Nanobody side chains at the surface of a DUF952 protein

The target, a DUF952 domain-containing protein from Actinomycetes, possibly one domain of it: MIYHLAEPADWEQAHDSGAYDSSTRGIRLEQQGFIHACKDHDQLKRVAQTIYADKPQLLLLTMDEEKLEAAGLEVRYEPGDSRDPNSEVFPHIYGGAIPLDLIECERYQA

The starting binder, a nanobody of 114 residues: QVQLVESGGGLVQAGGSLRLSCAASGSISALNAMGWYRQAPGKQRELVAAIYGNLFSFYADSVKGRFTLSRDNAKNTVYLQMNSLKPEDTAVYYCNVPPSGEYWGQGTQVTVSS

Modelled complex:
């Protein structure tokens, strides 16, 4: 299982289009080329506390890597900071927007 | 409330360098998401680069390898080092909190002559 923190507005937009295409805060898939994710709850908590500290309401998106790959998406484990090869490694989802039937959504509880 | 002030723009020849500064009032560690945007005349404002604490960074394809973000927490400042500048980098540069704050500052003009 891999995880993604989503803002409610981005999730709502995904329902309108049928697929989720936000990469991380303020960056769309088409700009980044992949969707950021977290490998575990420890990474998820650090992302929430670092990147989204000023956001009171977030959604937790949970995805199965095997189901993502069966649908033609690719999960790569890469440094989060592309300029620092020693930075923390995160899962990145390549191949396009994620169909909503591959995503379990719930309110994020820190 | 965090206030952001851009500086460091100027006129340079192609191939030159500039360093832009985005200074924040308040603690920059409490506001760890910072983006640089640019707007050329007649164009929409676009995200050029963003820094997310020490976890993530983003660079638009047009600037990868030429632009570098850094933070100086002691000065509450995020820097954009712009190397190998091209005429197409000519724009007003703004910093803001991604996806964008409600208000934009005056920005800092970068002009790259051929």

The site includes the target's loop residues T24 to I27, H36 and G80 to R83, its helical residues Q31, Q32, V47, T50 and I51, and F90 on a strand. The binder meets it with all three CDR loops and some framework. Numbering is sequential along each chain and follows no antibody scheme.

Every structure and ranking here is a computed prediction, with no experiment behind it. Each mutant is built from and compared with the template, the best design so far.

What does N32D+F58L do, in CDR1 and CDR2?

Result: It ranks far lower. In the template, binder N32 rests against the target's T50, and F58 lies across its I27, Q31 and Q32. The mutant adds a negative charge and trades a flat ring for a smaller branched chain. It has no reliable pose, so neither swap can be singled out.

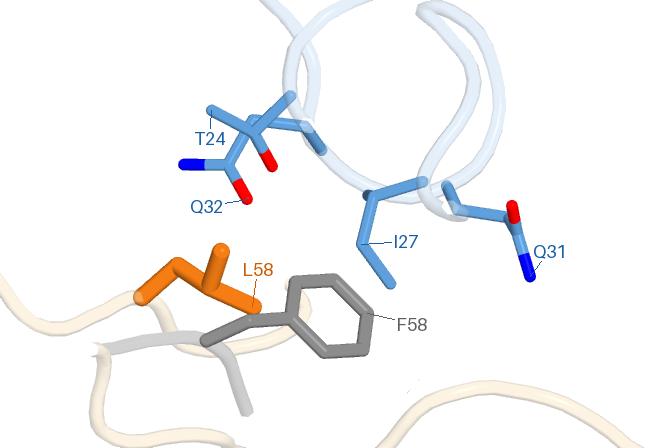
F58L near target I27, Q31 and Q32, with the old side chain gray, the new one orange and target residues blue. In every panel, a dashed line is a polar contact in that particular model; the text goes by what most predictions agree on, which may be fewer bonds.

How does Y52F+S57T, both in CDR2, compare?

Result: The rank is about level, and the template stays. Binder F52 keeps the tyrosine's packing on target T24, R25, I27 and I51 but, lacking the hydroxyl, loses the hydrogen bond to the R25 backbone. T57 keeps serine's hydrogen bond to target D81, adding packing there and a backbone hydrogen bond with G80. The changes may offset each other, or both may matter little.

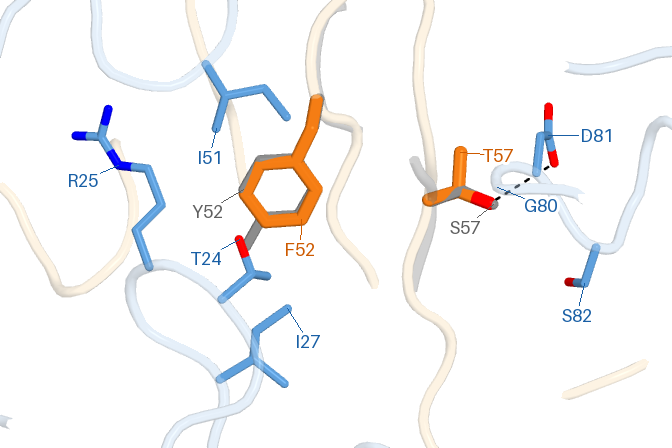
Y52F+S57T among target T24, R25, I27, I51, G80 and D81.

What about N32H+A50V, in CDR1 and CDR2?

Result: This mutant ranks lower. Binder H32 only grazes target T50, and V50 has no more contact with target I27 than alanine had. Elsewhere, binder A33, Y52 and L55 lose their packing on target R25, I27 and I51, respectively. The added bulk may disturb how the loops sit.

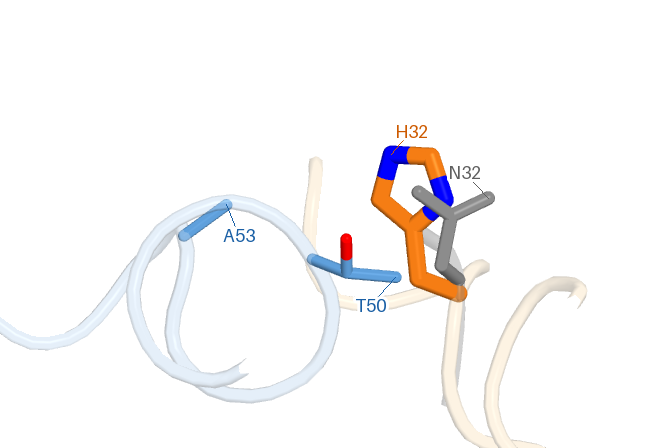
N32H beside target T50 and A53.

Where does N32S+S57Y land?

Result: Far lower than the template. Binder S32 has no lasting contact with the target. Y57 loses serine's hydrogen bond to target D81 and just brushes I27, and the nanobody adopts a different pose. A large ring may not fit where the small hydroxyl did, though the shortened residue 32 could contribute.

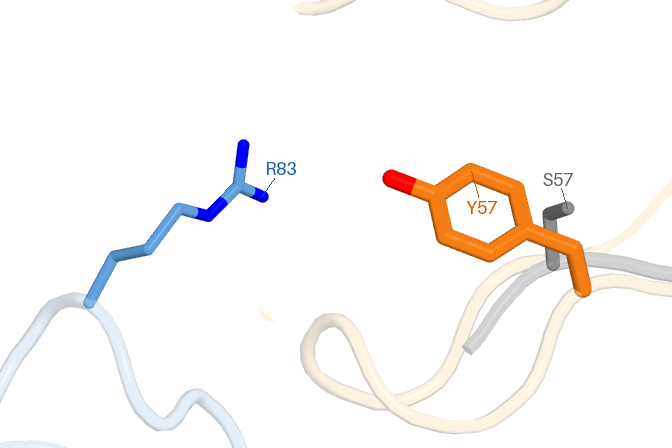
S57Y near target R83, with the old binder laid onto the new pose.

How does N32T+F58S fare?

Result: It ranks lower. Binder T32 hardly reaches target T50, and S58 exchanges the ring's broad packing for a hydrogen bond to target Q32. Binder S100 gains a hydrogen bond to the target's G26 backbone, but A33 and P98 let go of target R25, and L55 of I51. The new polar contacts apparently do not repay these losses.

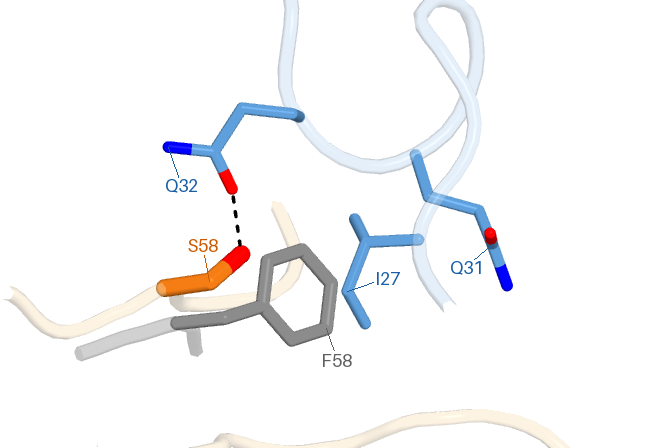
F58S facing target I27, Q31 and Q32.

What happens with S57T+P98I, in CDR2 and CDR3?

Result: The mutant ranks higher and becomes the template. Binder T57 again holds target D81 by a hydrogen bond and packing, and pairs backbones with G80. I98 packs against target G26, giving up proline's backbone hydrogen bond to R25, while binder P99 replaces A33 against R25. Threonine's extra methyl and isoleucine's hydrophobic chain plausibly give a closer fit, but neither is tested alone.

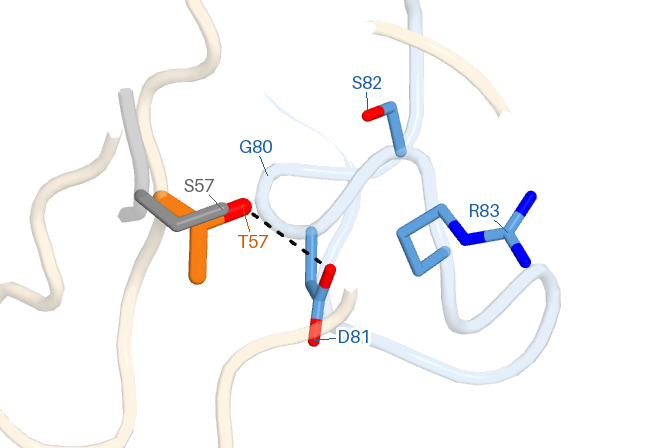
S57T against the target loop from G80 to R83.

What follows from L55G+Y59F, both in CDR2?

Result: The rank is far lower. Binder L55 covers a largely hydrophobic patch made of target V47, T50, I51 and F90, and Y59 lies against target R83. Glycine removes the leucine side chain and makes the loop more flexible, while phenylalanine drops only a hydroxyl. Uncovering the patch seems the likelier cause, but there is no dependable pose to check.

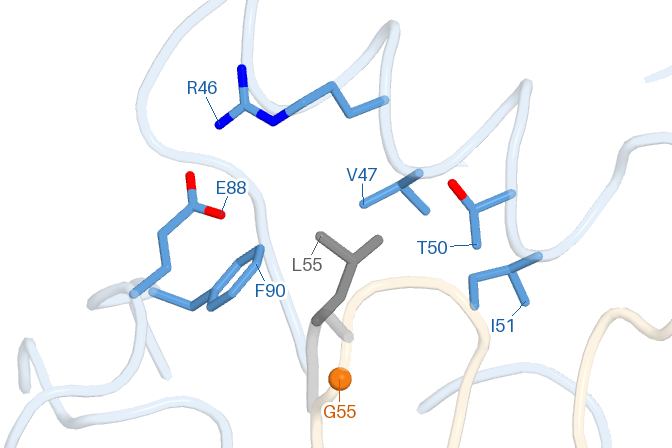
L55G near target V47, T50, I51 and F90, with the mutant laid onto the template's pose.

What do the tyrosines of N32Y+F56Y bring?

Result: A far lower rank. In this template, binder N32 packs on target T50 and hydrogen bonds to its backbone, while F56 nestles among target T24, H36, I51, G80 and F90. A much larger residue 32, or a hydroxyl in that enclosed space, might be hard to accommodate. The mutant's pose is too uncertain to tell.

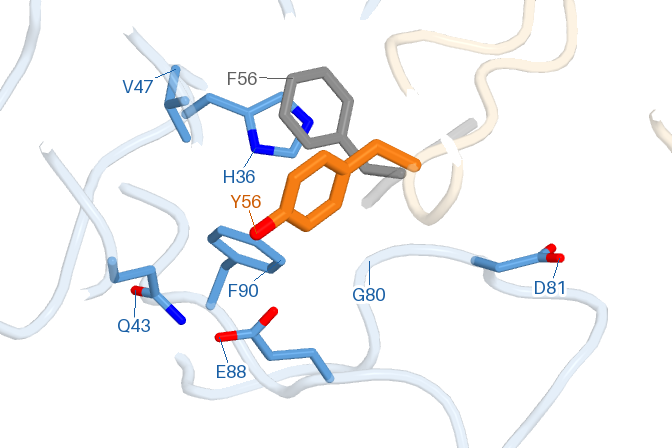
F56Y near target H36, V47, G80 and F90, with the mutant laid onto the template's pose.

How does Y52W+F56Q rank?

Result: Lower than the template. Binder W52 reproduces the tyrosine's contacts, including the hydrogen bond to the target's R25 backbone. Q56 hydrogen bonds to target H36 and still touches G80, but leaves T24, I51 and F90. Binder N32 also loses target T50, and A33 replaces P99 against R25. The contacts suggest that glutamine fills the space at 56 less well than a ring.

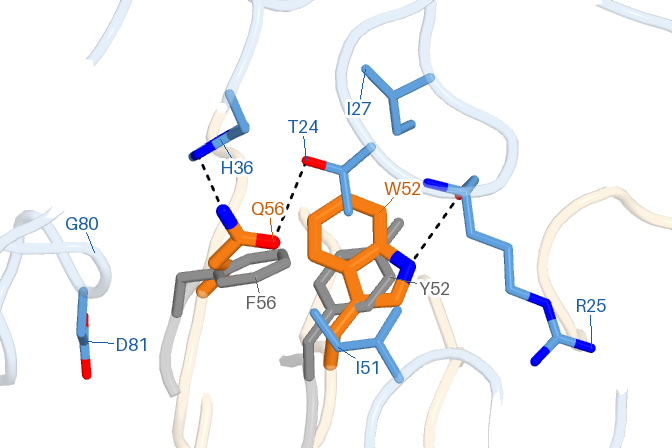
F56Q+Y52W among target T24, R25, I27, H36, I51 and G80.

What is the effect of Y59R+I98V?

Result: It ranks far lower, and no convincing pose emerges. Binder Y59 lies against target R83, so arginine here would bring like charges together. Valine shortens the binder side chain that rests on target G26. Repulsion and lost packing are both possible explanations.

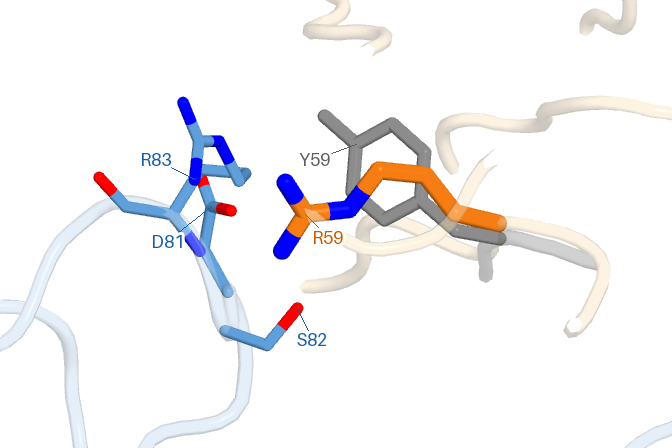
Y59R near target D81, S82 and R83, with the mutant laid onto the template's pose.

And Y52K+L55P, both in CDR2?

Result: This pair ranks far lower. Lysine puts a charge where the binder's ring lies between target I27 and I51, close to the positive R25. Proline restricts the backbone and offers less reach toward target V47 and F90. Either could be disruptive, and the predicted pose is too unsure to separate them.

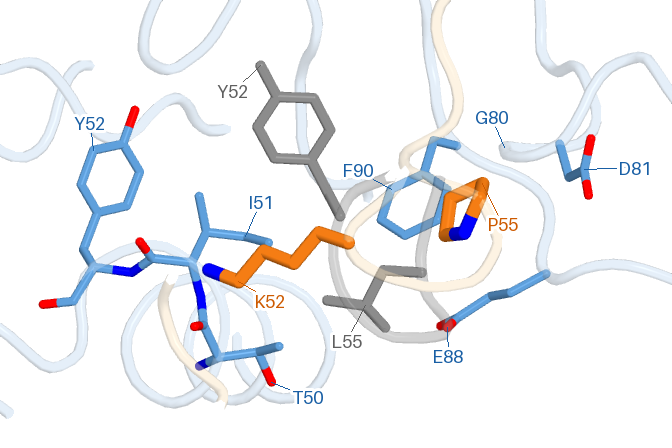
L55P+Y52K near target T50, I51 and F90, with the mutant laid onto the template's pose.

What comes of Y52Q+Y59E?

Result: The mutant ranks far lower. Binder Q52 hydrogen bonds to target T24 and the R25 backbone, and E59 forms a salt bridge with target R83. Binder A33 and F67 also regain contacts with R25 and R83, respectively. However, residue 52 now packs only on target I51, binder L55 loses I51 and F90, and N32 no longer packs on T50. Attractive polar pairs seem a poor exchange for this much packing.

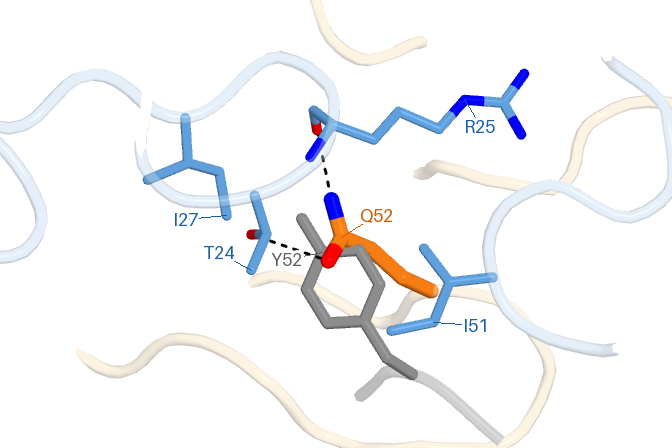
Y52Q beside target T24, R25, I27 and I51.

Where does T57K+F58V, at adjacent CDR2 positions, stand?

Result: It ranks lower. Binder K57 makes a salt bridge with target D81 and keeps the backbone bond with G80, and I98 gains a backbone hydrogen bond to target R25. V58 reaches only target Q32, leaving I27 and Q31. Losing the ring is a plausible cost, as in the earlier swaps at 58, although lysine's own effect is unknown.

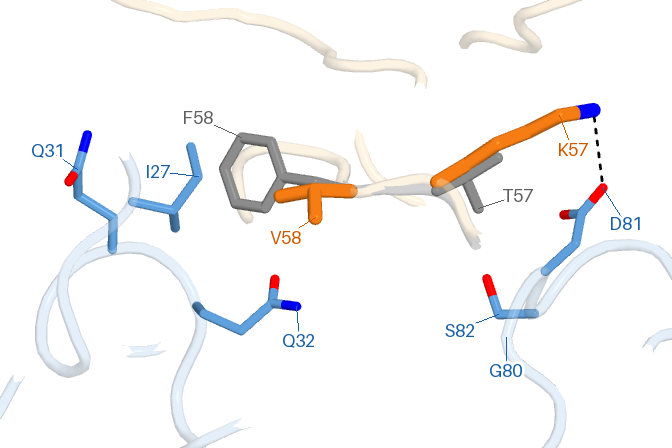
T57K+F58V with target I27, Q31, Q32, G80 and D81.

What does Y52F+F56W do?

Result: It ranks higher and takes over as the template. Binder W56 keeps phenylalanine's packing partners, extends to target V47 and hydrogen bonds to T24. F52 again keeps its packing without the hydroxyl's bond. At target R25, binder I98 gains a backbone hydrogen bond and P99 loses contact. Tryptophan's larger ring and its NH probably suit this partly polar pocket, though the gain belongs to the pair.

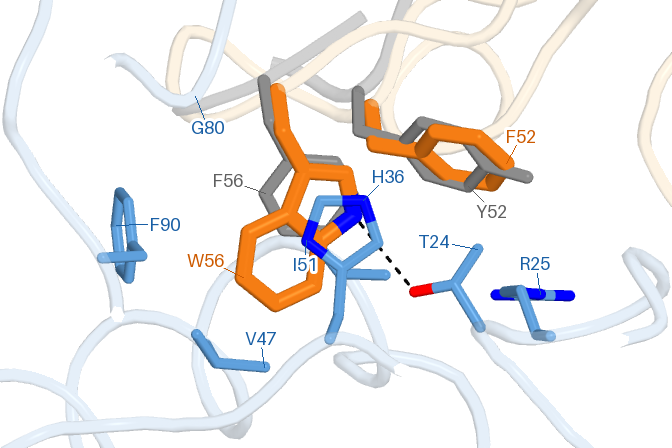
F56W+Y52F among target T24, R25, H36, V47, I51 and F90.

How does L55F+S100P, in CDR2 and CDR3, compare?

Result: The rank is higher, and both swaps enter the template. Here binder L55 touches target V47, I51 and F90; F55 keeps these and spreads to R46 and T50. Neither serine nor proline at 100 makes a lasting target contact, but neighbouring P99 now packs against target G26. Fuller cover of the helix may help, as may a stiffer CDR3.

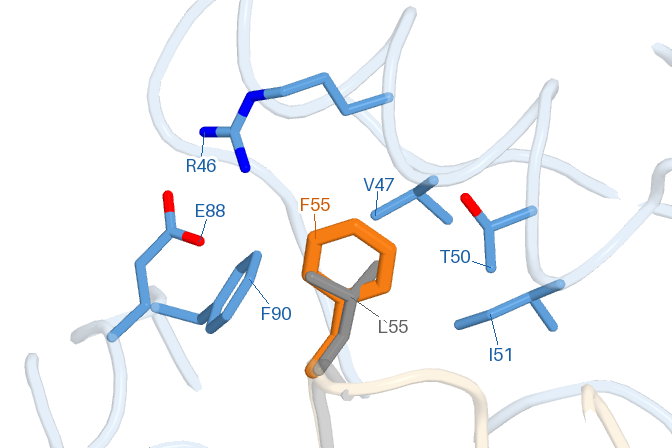
L55F against target R46, V47, T50, I51 and F90.

What about A33E+I98W, in CDR1 and CDR3?

Result: It ranks far lower and lacks a trustworthy pose. Binder A33 sits against target R25, while I98 packs on G26 and hydrogen bonds to R25 through its backbone. Glutamate could in principle pair with the arginine, but both swaps add bulk beside the same target loop and may crowd it.

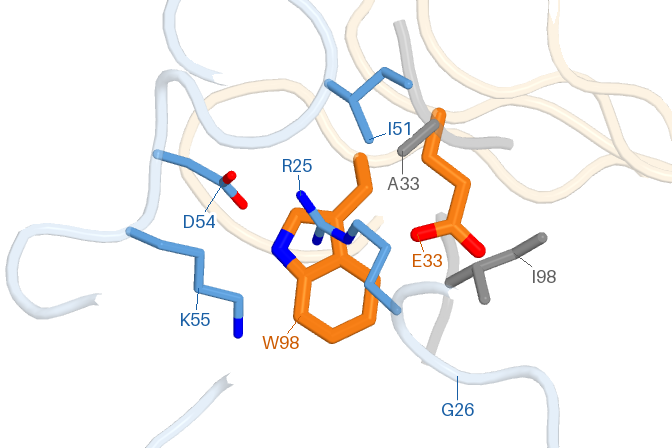
I98W+A33E near target R25 and G26, with the mutant laid onto the template's pose.

How does F52R+I98V fare?

Result: Far lower, with the pose left unresolved. Arginine replaces the binder ring that spans target T24, R25, I27 and I51, and valine trims the side chain against target G26. Like lysine, arginine may be ill suited to a hydrophobic spot beside R25. Both mutants containing I98V rank far lower, however, so valine may share the cost.

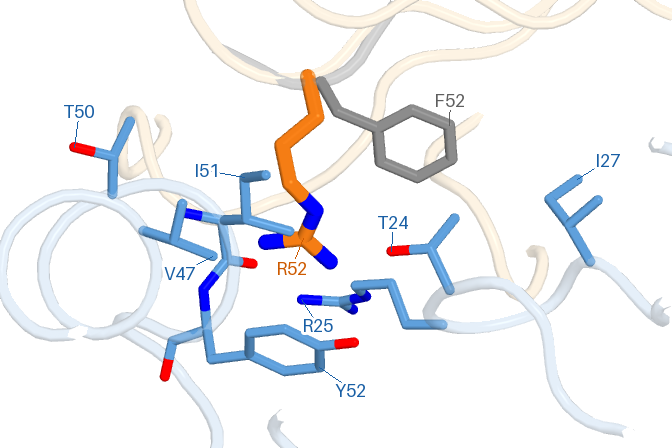
F52R near target T24, R25, I27 and I51, with the mutant laid onto the template's pose.

The best design overall carries Y52F+L55F+F56W+S57T+P98I+S100P. It ranks far higher than the start, and its interface is predicted with confidence.

Its sequence: QVQLVESGGGLVQAGGSLRLSCAASGSISALNAMGWYRQAPGKQRELVAAIFGNFWTFYADSVKGRFTLSRDNAKNTVYLQMNSLKPEDTAVYYCNVIPPGEYWGQGTQVTVSS

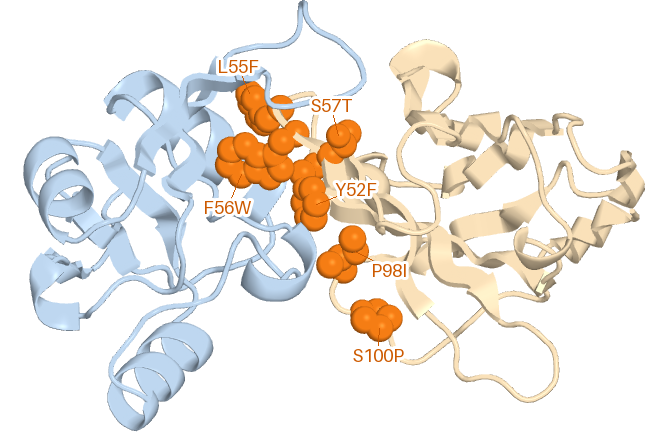
The final complex, target pale blue and binder pale orange, with side chains that differ from the start as orange spheres.

The predictions favor an aromatic CDR2 as the heart of the interface. Binder position 52 suits a ring between target R25, I27 and I51, and its hydroxyl appears dispensable. Phenylalanine at 55 covers the target's R46 to I51 helix and F90, while tryptophan at 56 fills the space by H36 and hydrogen bonds to T24. Phenylalanine at 58 spans target I27, Q31 and Q32.

Around that core, the favored binder has threonine at 57 for target G80 and D81, tyrosine at 59 against R83, and isoleucine at 98 against G26, with proline at 100. It keeps N32 by target T50 and the small A33 by R25.

Since every swap comes paired, the cautions are tentative. The predictions disfavor charged or small polar residues at 52, glycine or proline at 55, glutamine or tyrosine at 56, smaller residues at 58, charges at 59, valine at 98, and replacing N32. They also disfavor extra bulk against the target's R25 and G26, and buying a hydrogen bond or salt bridge at the price of broad ring packing.